The target was a cupin, with this sequence: MKAGTGQAEVRSFGKPDEVREFPNGKLELLQVGGTVIGRATFKPGWRWSTSIQPLVGTKSCEAPHFQYHVAGRIHVVMDDGKEFDCGPGDVSLLPEGHDAWVIGDEPAVVVDFQGMADYAKNNL

The starting antibody Fv, with heavy and light chains each numbered sequentially: VH: EVQLEESGPELVKPGASVKISCKASGYSITNSHMNWLRQKPGQGLEWIGWVFDSTTLYNEKFKDKATLTADTSSSIVYMHLSSLTSDDNAVYFCTRSDFRDPRDYWGEGTLLTVSS VL: DILMTQTPLSLPVSLGDQASISCRSSQSLVNVYGINPLEWYLQKPGQSPTLLIYKASKRISGVPDRFSGSGSGTDFTLKISRVEAEDLGVYYCFQLLNMQYTFGAGTKLEVK

Modelled complex:
């Protein structure tokens, strides 16, 4: 998808197009240049398996992510067992099939360039 | 091999409480959803809830009936059922779900009989 | 709550026939990932249920390929292309959306 080929746009997470709340966190969504950008905030105690899994019913997160990590730290476990931590300044590319949770007592904040709206908007 | 061993049959009086256990062998229950379900005689399945470490989720129908706990060091989960009536006569199953294995594992079931 | 309606409740067949079992939900099961958290279970007489199909259409390892799941949204189907004696029992659909996990009432597959 080629964003921004016609007009300059500025959008702010101070005025999101959608806010989705879930246990121990929230996701703020913006449409910019034909794409959807998310900012997720995860409180300590957030884990995909307990906070999101009840909503979606899959065994692991099926959304691929392309993320910039703004604050806090997140541990990731892939379905194949590969593990790693992500912290401030990191850029991560996660394929589908993973679990993740906040490490420590500080909230984690990420900007997601491949949000659920992209996944949910797949029109053949 | 992964096995789920439920406690044996229970025969109780109306108004009593019971605690049913499910022990996992060959597998740690850390990082697993441990579910409980019931099946009344001649009827279908109902989901009661799950426990994942210290986090629980309950079917709203059972929120005042069931309490789920886990002892992860012993790999045992428990279901406490209160204020029993004959409507609670059923076989109660525990199951394990893990994101790394699409297969689920099921206990053999615990028969609960509430008789006056 | 999400209601799951299975039809038929009883399905008499001759061995070797194709069988088709329907499951309908009171609301769409498509989650934010575009996945339907819909499962099919078989409970053989005197046994615990076993998982056959997850995500509406994915077979569990070891489940014969004569079993296939299909559908999306509100309408789901389990097909058995050639029924064998080991396939007899009660089939349940189960949905895992929005913290509201519910079973269908079951379909008993039995010999005519």
């Amino acid at each position: 998808m080629k964003a921004g080929t016609g007009q300059a746009e500025v959008r702010s997470f101070g005025k999101p197009d959608e806010v989705r709340e879930f246990p121990n966190g929230k996701l703020e969504l913006l449409q910019v240049g034909g794409t959807v950008i998310g900012r997720a905030t995860f409180k300590p105690g957030w884990r995909w398996s307990t906070s999101i899994q009840p909503l979606v019913g899959t065994k692991s997160c099926e959304a691929p992510h392309f993320q910039y990590h703004v604050a806090g730290r997140i541990h990731v476990v892939m379905d194949d067992g590969k593990e790693f931590d992500c912290g401030p300044g990191d850029v991560s590319l996660l394929p589908e099939g993973h679990d993740a949770w906040v490490i420590g007592d500080e909230p984690a904040v990420v900007v997601d360039f491949q949000g659920m709206a992209d996944y949910a908007k797949n029109n053949l | 091999e992964v096995q789920l061993e439920e406690s044996g049959p229970e025969l109780v009086k109306p108004g009593a409480s019971v605690k049913i256990s499910c022990k996992a062998s060959g597998y740690s229950i850390t990082n697993s959803h441990m579910n409980w379900l019931r099946q009344k005689p001649g009827q279908g399945l109902e989901w009661i809830g799950w426990v994942f470490d210290s986090t629980t989720l309950y079917n709203e129908k059972f929120k005042d009936k069931a309490t789920l706990t886990a002892d992860t060091s012993s790999s045992i989960v428990y279901m406490h059922l209160s204020s029993l009536t004959s409507d609670d006569n059923a076989v109660y199953f525990c199951t394990r779900s893990d994101f790394r294995d699409p297969r689920d594992y099921w206990g053999e079931g615990t028969l609960l009989t509430v008789s006056s | 709550d999400i209601l799951m309606t299975q039809t038929p409740l009883s399905l008499p067949v001759s061995l070797g026939d194709q069988a088709s079992i329907s499951c309908r939900s009171s609301q769409s099961l498509v989650n934010v990932y575009g996945i339907n958290p819909l499962e099919w279970y078989l409970q053989k007489p005197g046994q615990s249920p076993t998982l056959l199909i997850y995500k509406a259409s994915k077979r569990i390892s070891g489940v014969p390929d004569r079993f296939s799941g299909s559908g999306s949204g509100t309408d789901f189907t389990l097909k058995i292309s050639r029924v064998e004696a080991e396939d007899l029992g009660v089939y349940y659909c189960f949905q895992l959306l929005n913290m509201q996990y519910t079973f269908g009432a079951g379909t008993k597959l039995e010999v005519k």

Every structure and every effect on binding described here came from a computer prediction, and none was measured.

## Variant 1: heavy D98G + D101N

All told, the heavy D98G + D101N variant was predicted to bind far more weakly than the starting design, the first baseline. Both changes lay in CDR-H3, near target Lys59. Heavy Asp98 had only grazed that lysine, while heavy Asp101 had hydrogen-bonded to it through its backbone.

The variant could not be placed reliably on the target. Losing two negative charges near a lysine may have mattered, as may the flexibility of glycine, but the pairing left the cause open.

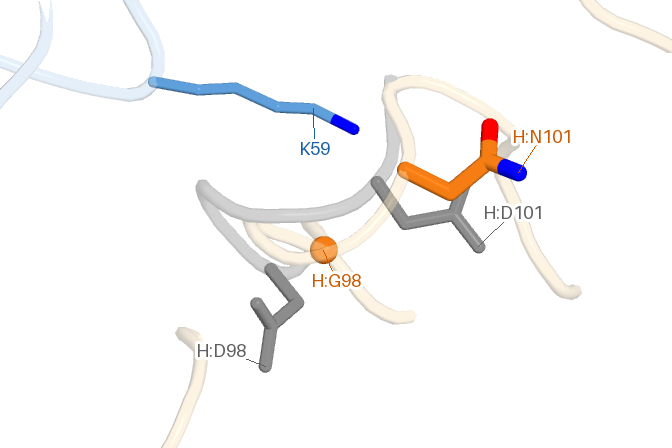
Heavy D98G + D101N laid onto the earlier pose near target Lys59, with old side chains gray, new ones orange and target residues blue. These views use one predicted model apiece and draw its polar contacts as dashes; the text goes by what most predictions agree on, which may be fewer bonds.

## Variant 2: light L97K

With light L97K, predicted recognition of the target deteriorated sharply. Light Leu97, in CDR-L3, had made only glancing contact with target Pro54 and Leu55, yet the lysine variant had no dependable pose.

A charge may have been unwelcome beside this nonpolar patch, or may have disturbed the loop, whose neighboring residues formed backbone hydrogen bonds with the target. A residue can matter even when it makes little contact.

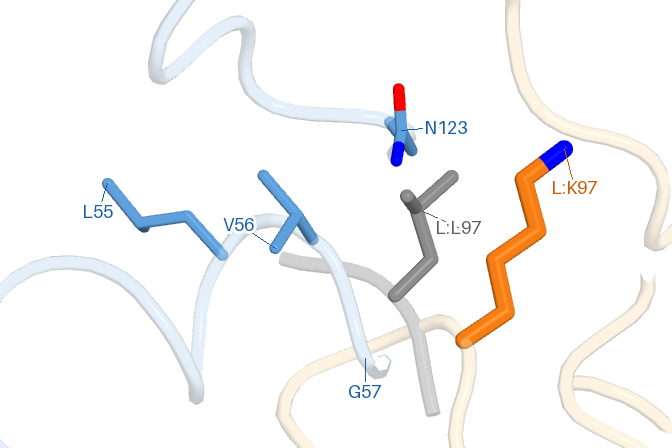
Light L97K with target Leu55, Val56, Gly57 and Asn123.

## Variant 3: heavy D101Y + light M99W

As for heavy D101Y + light M99W, the binder ended up binding much worse in the prediction. Light Met99 had rested against target Pro54 and Leu55 and shared a backbone hydrogen bond with the proline. Heavy Asp101 had supplied its backbone bond to target Lys59.

No convincing complex emerged. A rigid indole might not fit where flexible methionine had, and tyrosine added bulk while removing a charge, so either change could have been responsible.

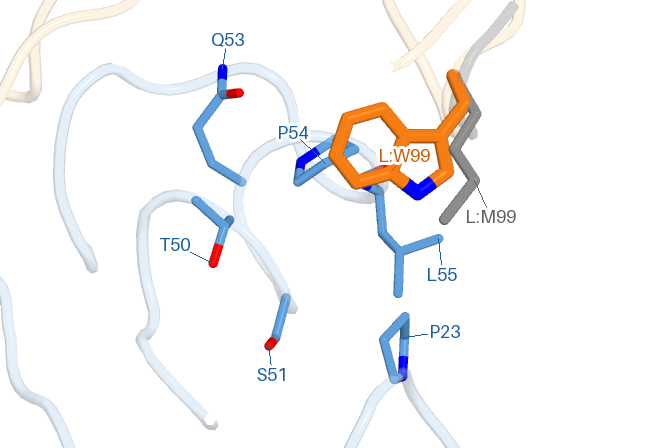
Light M99W laid onto the earlier pose, with target Thr50, Gln53, Pro54 and Leu55.

## Variant 4: heavy F99V + light N98L

For heavy F99V + light N98L, the computed call was far worse. The ring of heavy Phe99, in CDR-H3, had lain against target Lys59, Ser60, Val77, Asp79 and Asp99. Light Asn98 had formed a backbone-to-backbone hydrogen bond with target Leu55.

The variant's pose was too uncertain to interpret. Valine probably could not cover the same surface as phenylalanine, although the light-chain change may also have contributed.

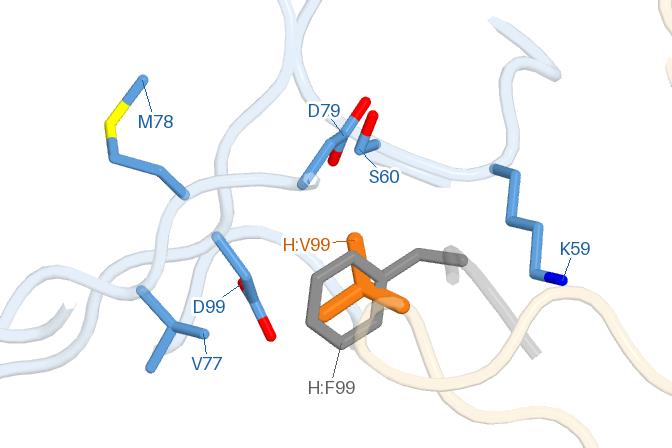
Heavy F99V with target Lys59, Ser60, Val77, Asp79 and Asp99.

## Variant 5: light G34N

After light G34N, the binder showed a predicted gain in affinity over the baseline. Light Gly34, in CDR-L1, had just brushed target Tyr119, and the asparagine made no consistent contact with the target.

The contacts therefore did not explain the gain. Asparagine can adopt some of the turn conformations usually taken by glycine while being less flexible, so it may have steadied the loop. This variant became the baseline.

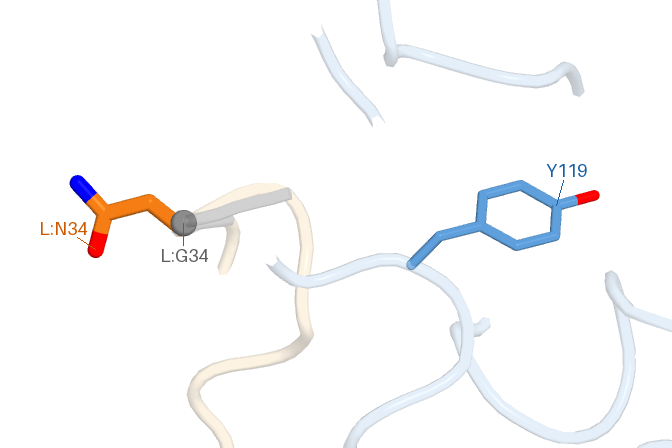
Light G34N with target Tyr119.

## Variant 6: heavy D98E + light N31L

When heavy D98E + light N31L was introduced, modelled binding weakened greatly. Light Asn31, in CDR-L1, had leaned on target Val56 and hydrogen-bonded to its backbone. Heavy Asp98 had been at the fringe of target Lys59.

The variant found no trustworthy pose. Leucine resembles asparagine in size but has no side-chain group for that hydrogen bond, which offered one explanation. The longer acid at heavy position 98 could not be ruled out.

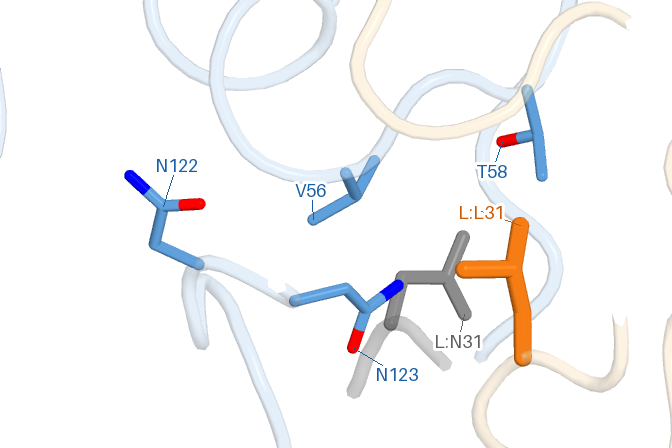
Light N31L with target Val56, Thr58, Asn122 and Asn123.

## Variant 7: heavy T55V + D104E

All told, the heavy T55V + D104E variant was expected to bind more strongly. In CDR-H2, heavy Val55 sat against target Thr50 just as the threonine had, with a methyl in place of a hydroxyl. In CDR-H3, heavy Asp104 had formed a salt bridge with target Lys59, whereas the longer glutamate scarcely reached a contact with it.

The pair thus improved the prediction despite losing a salt bridge. A more nonpolar contact with target Thr50 may have helped, but neither change was tested alone. Both entered the baseline.

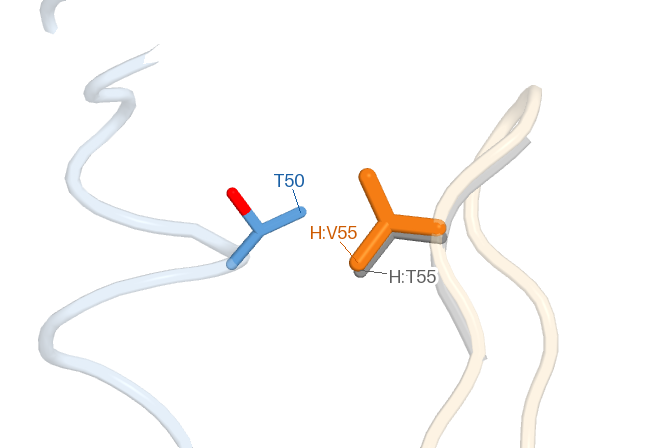
Heavy T55V with target Thr50.

## Variant 8: heavy D98S + light N36S

With heavy D98S + light N36S, predicted recognition of the target improved. Heavy Ser98 remained as marginal to target Lys59 as the aspartate had been, and light position 36 had no persistent target contact before or after.

The differences appeared elsewhere. Heavy Arg100 gained a hydrogen bond to the backbone of target Asp79, and light Asn98 lost a backbone bond to target Pro54. The smaller side chains may have let the loops settle differently. Both changes were carried forward.

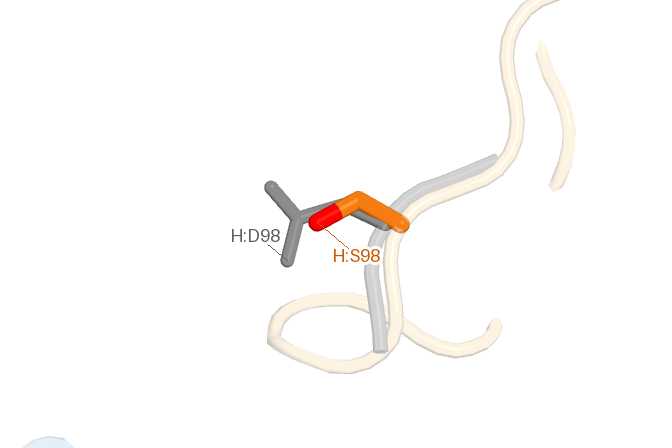
Heavy D98S, with no target residue close enough to be drawn.

## Variant 9: light Y33T + L97F

As for light Y33T + L97F, the binder ended up with worse predicted binding. Light Tyr33, in CDR-L1, had hydrogen-bonded to target Trp48 and nestled among Trp48, Val56, Cys61, Glu62, Ala63 and Tyr119. Threonine kept only the contacts with target Glu62 and Ala63.

Light Phe97, like the leucine before it, hardly met target Pro54 and Leu55. The emptied tyrosine site seemed the likelier cause, though the two changes were not separated.

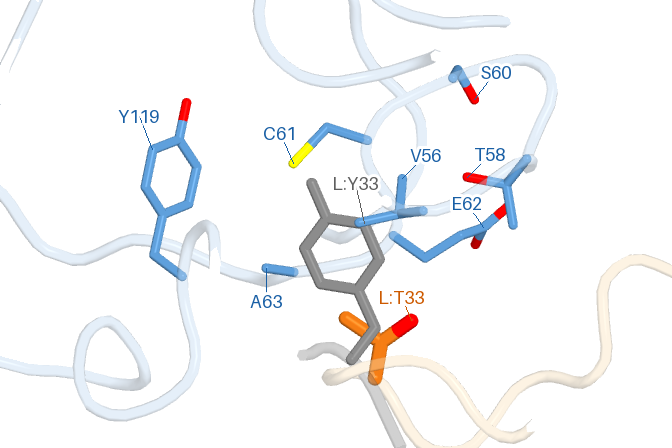
Light Y33T with target Val56, Cys61, Glu62, Ala63 and Tyr119.

## Variant 10: heavy E104W

For heavy E104W, the computed call was far worse. Glutamate and tryptophan both made only faint contact with target Lys59, so direct contacts did not account for the drop.

Aspartate and glutamate had each served here, suggesting that a negative charge near the lysine was useful even without a salt bridge. Alternatively, the large indole may have distorted the base of CDR-H3.

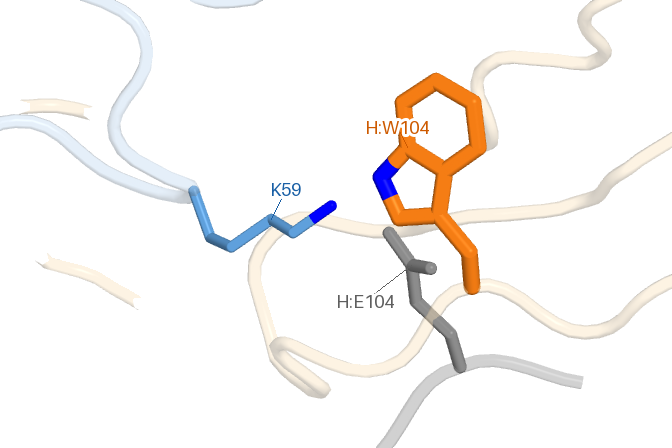
Heavy E104W with target Lys59.

## Variant 11: light N31Y + N98Q

After light N31Y + N98Q, the binder showed a large predicted loss in affinity relative to the baseline. Light Tyr31 touched target Val56, Thr58 and Asn123 but lacked the asparagine's hydrogen bond to the Val56 backbone. Light Gln98 bonded to the backbone of target Asn123, and the earlier backbone bond to target Leu55 disappeared.

The heavy chain's contacts shifted too. Heavy Trp50 left target Thr50 and hydrogen-bonded to Gln53, while heavy Arg100 gained contact with target Val77 and a salt bridge to Glu83. Heavy Phe99 lost target Lys59 and Ser60. The new interactions apparently did not compensate for those displaced.

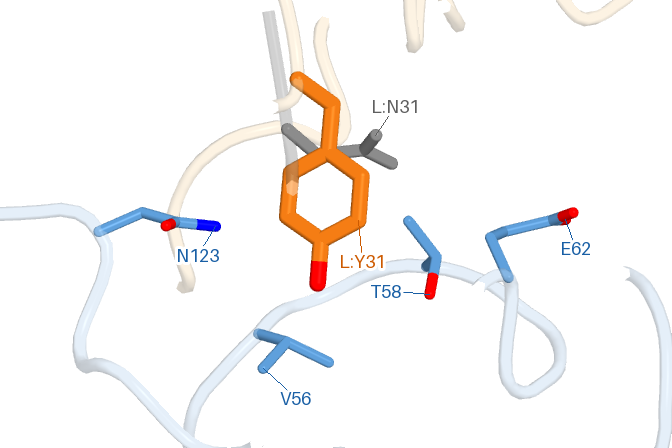
Light N31Y, with the old binder laid onto the new pose, beside target Val56, Thr58, Glu62 and Asn123.

## Variant 12: heavy F99L + light N31D

When heavy F99L + light N31D was introduced, binding was predicted to weaken severely. The changes replaced the ring lying against target Lys59 and Ser60 and the amide bonded to the backbone of target Val56. No reliable pose remained.

Leucine lacks a flat aromatic face, and charged aspartate cannot donate a side-chain hydrogen bond as asparagine does. Either loss fitted the earlier variants at these positions.

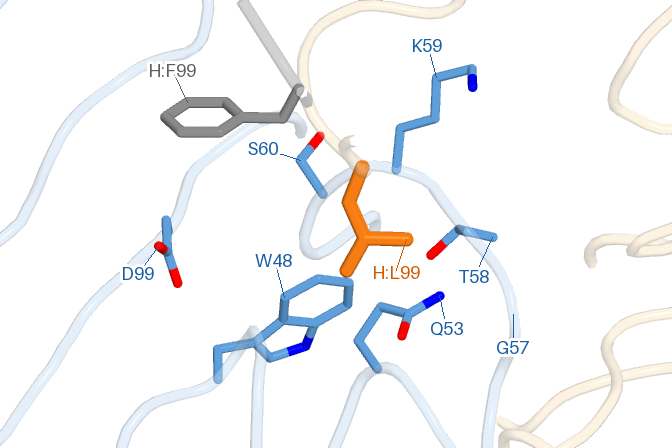
Heavy F99L laid onto the earlier pose, with target Trp48, Lys59, Ser60 and Asp99.

## Variant 13: heavy S98F + light P37F

All told, the heavy S98F + light P37F variant bound far more weakly in the model. Light Pro37 had fitted against target Val56 and Gly57, while heavy Ser98 had barely approached target Lys59.

The binding arrangement became uncertain. Phenylalanine could have crowded either site, and replacing proline also removed a backbone constraint from CDR-L1.

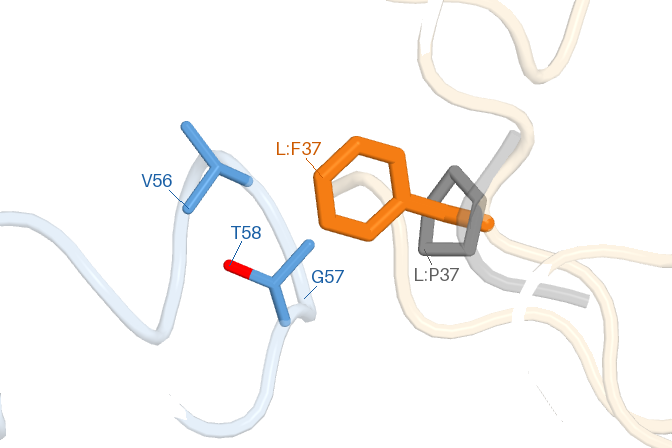
Light P37F laid onto the earlier pose, with target Val56, Gly57 and Thr58.

## Variant 14: light Y33E + L97D

With light Y33E + L97D, predicted recognition deteriorated drastically, and no credible pose was found. Glutamate replaced the ring that had reached target Trp48 and Tyr119, putting a negative charge in a largely nonpolar site beside target Glu62.

Aspartate at light position 97 added a charge near target Pro54 and Leu55, as lysine had earlier. Both changes plausibly contributed.

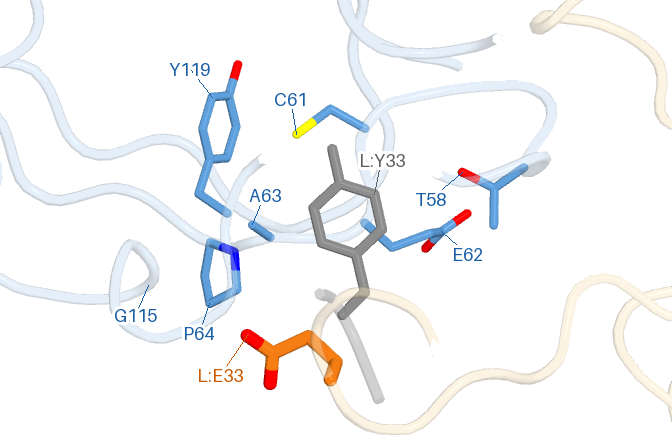
Light Y33E with target Cys61, Glu62, Ala63 and Tyr119.

## Variant 15: light Y33W

As for light Y33W, the binder ended up binding worse in the prediction. Tryptophan still lay against target Trp48, Val56, Cys61 and Ala63, but lost the hydrogen bond to Trp48 and the contacts with Glu62 and Tyr119.

This single change suggested that an aromatic ring alone was not enough, and that the site suited tyrosine's particular shape and hydroxyl.

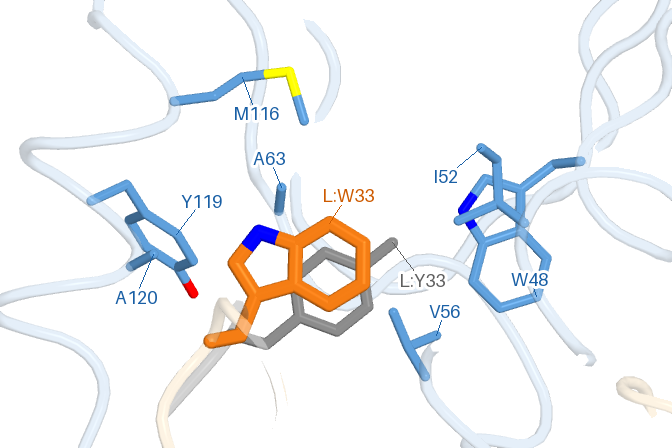
Light Y33W with target Trp48, Val56, Ala63 and Tyr119.

## The resulting design

Variant 8 was the best overall, combining heavy T55V + D98S + D104E with light G34N + N36S. It was predicted to bind far better than the starting design, with moderate confidence in its interface.

Its sequence was: VH: EVQLEESGPELVKPGASVKISCKASGYSITNSHMNWLRQKPGQGLEWIGWVFDSVTLYNEKFKDKATLTADTSSSIVYMHLSSLTSDDNAVYFCTRSSFRDPREYWGEGTLLTVSS VL: DILMTQTPLSLPVSLGDQASISCRSSQSLVNVYNISPLEWYLQKPGQSPTLLIYKASKRISGVPDRFSGSGSGTDFTLKISRVEAEDLGVYYCFQLLNMQYTFGAGTKLEVK

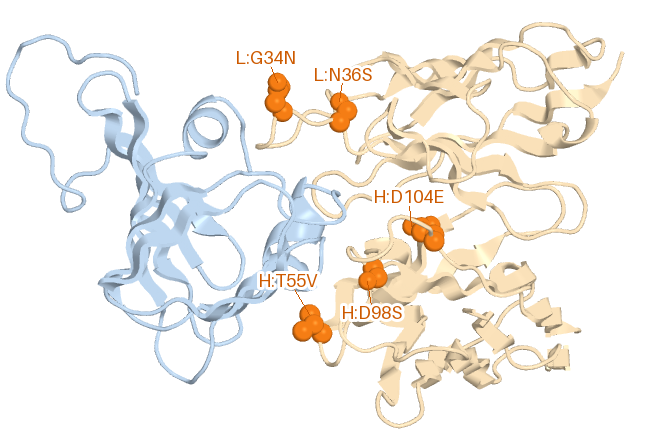
The final complex, with the target pale blue, the binder pale orange and side chains that differ from the start shown as orange spheres.

## What the predictions favored

The predictions favored keeping the central contacts and making modest changes around them. Light Tyr33 supplied a ring and a hydrogen bond at target Trp48. Heavy Phe99 covered the surface around target Lys59, Ser60 and Val77, and light Asn31 bonded to the backbone of target Val56. The evidence for those last two came only from paired changes.

The target's helical stretch from Ser49 to Val56 was met by heavy His33, Trp50 and Phe52 and by light Pro37, Met99 and the CDR-L3 backbone. Light Lys55 paired with target Glu62. Several of these residues were never varied.

Around this core, the favored combination had valine at heavy 55, serine at heavy 98 and light 36, an acid at heavy 104 and asparagine at light 34. The predictions argued against charge at light 97, any tested replacement of light Tyr33, a smaller side chain at heavy 99, loss of the amide at light 31, and bulky aromatics at tight or peripheral sites, most clearly heavy 104.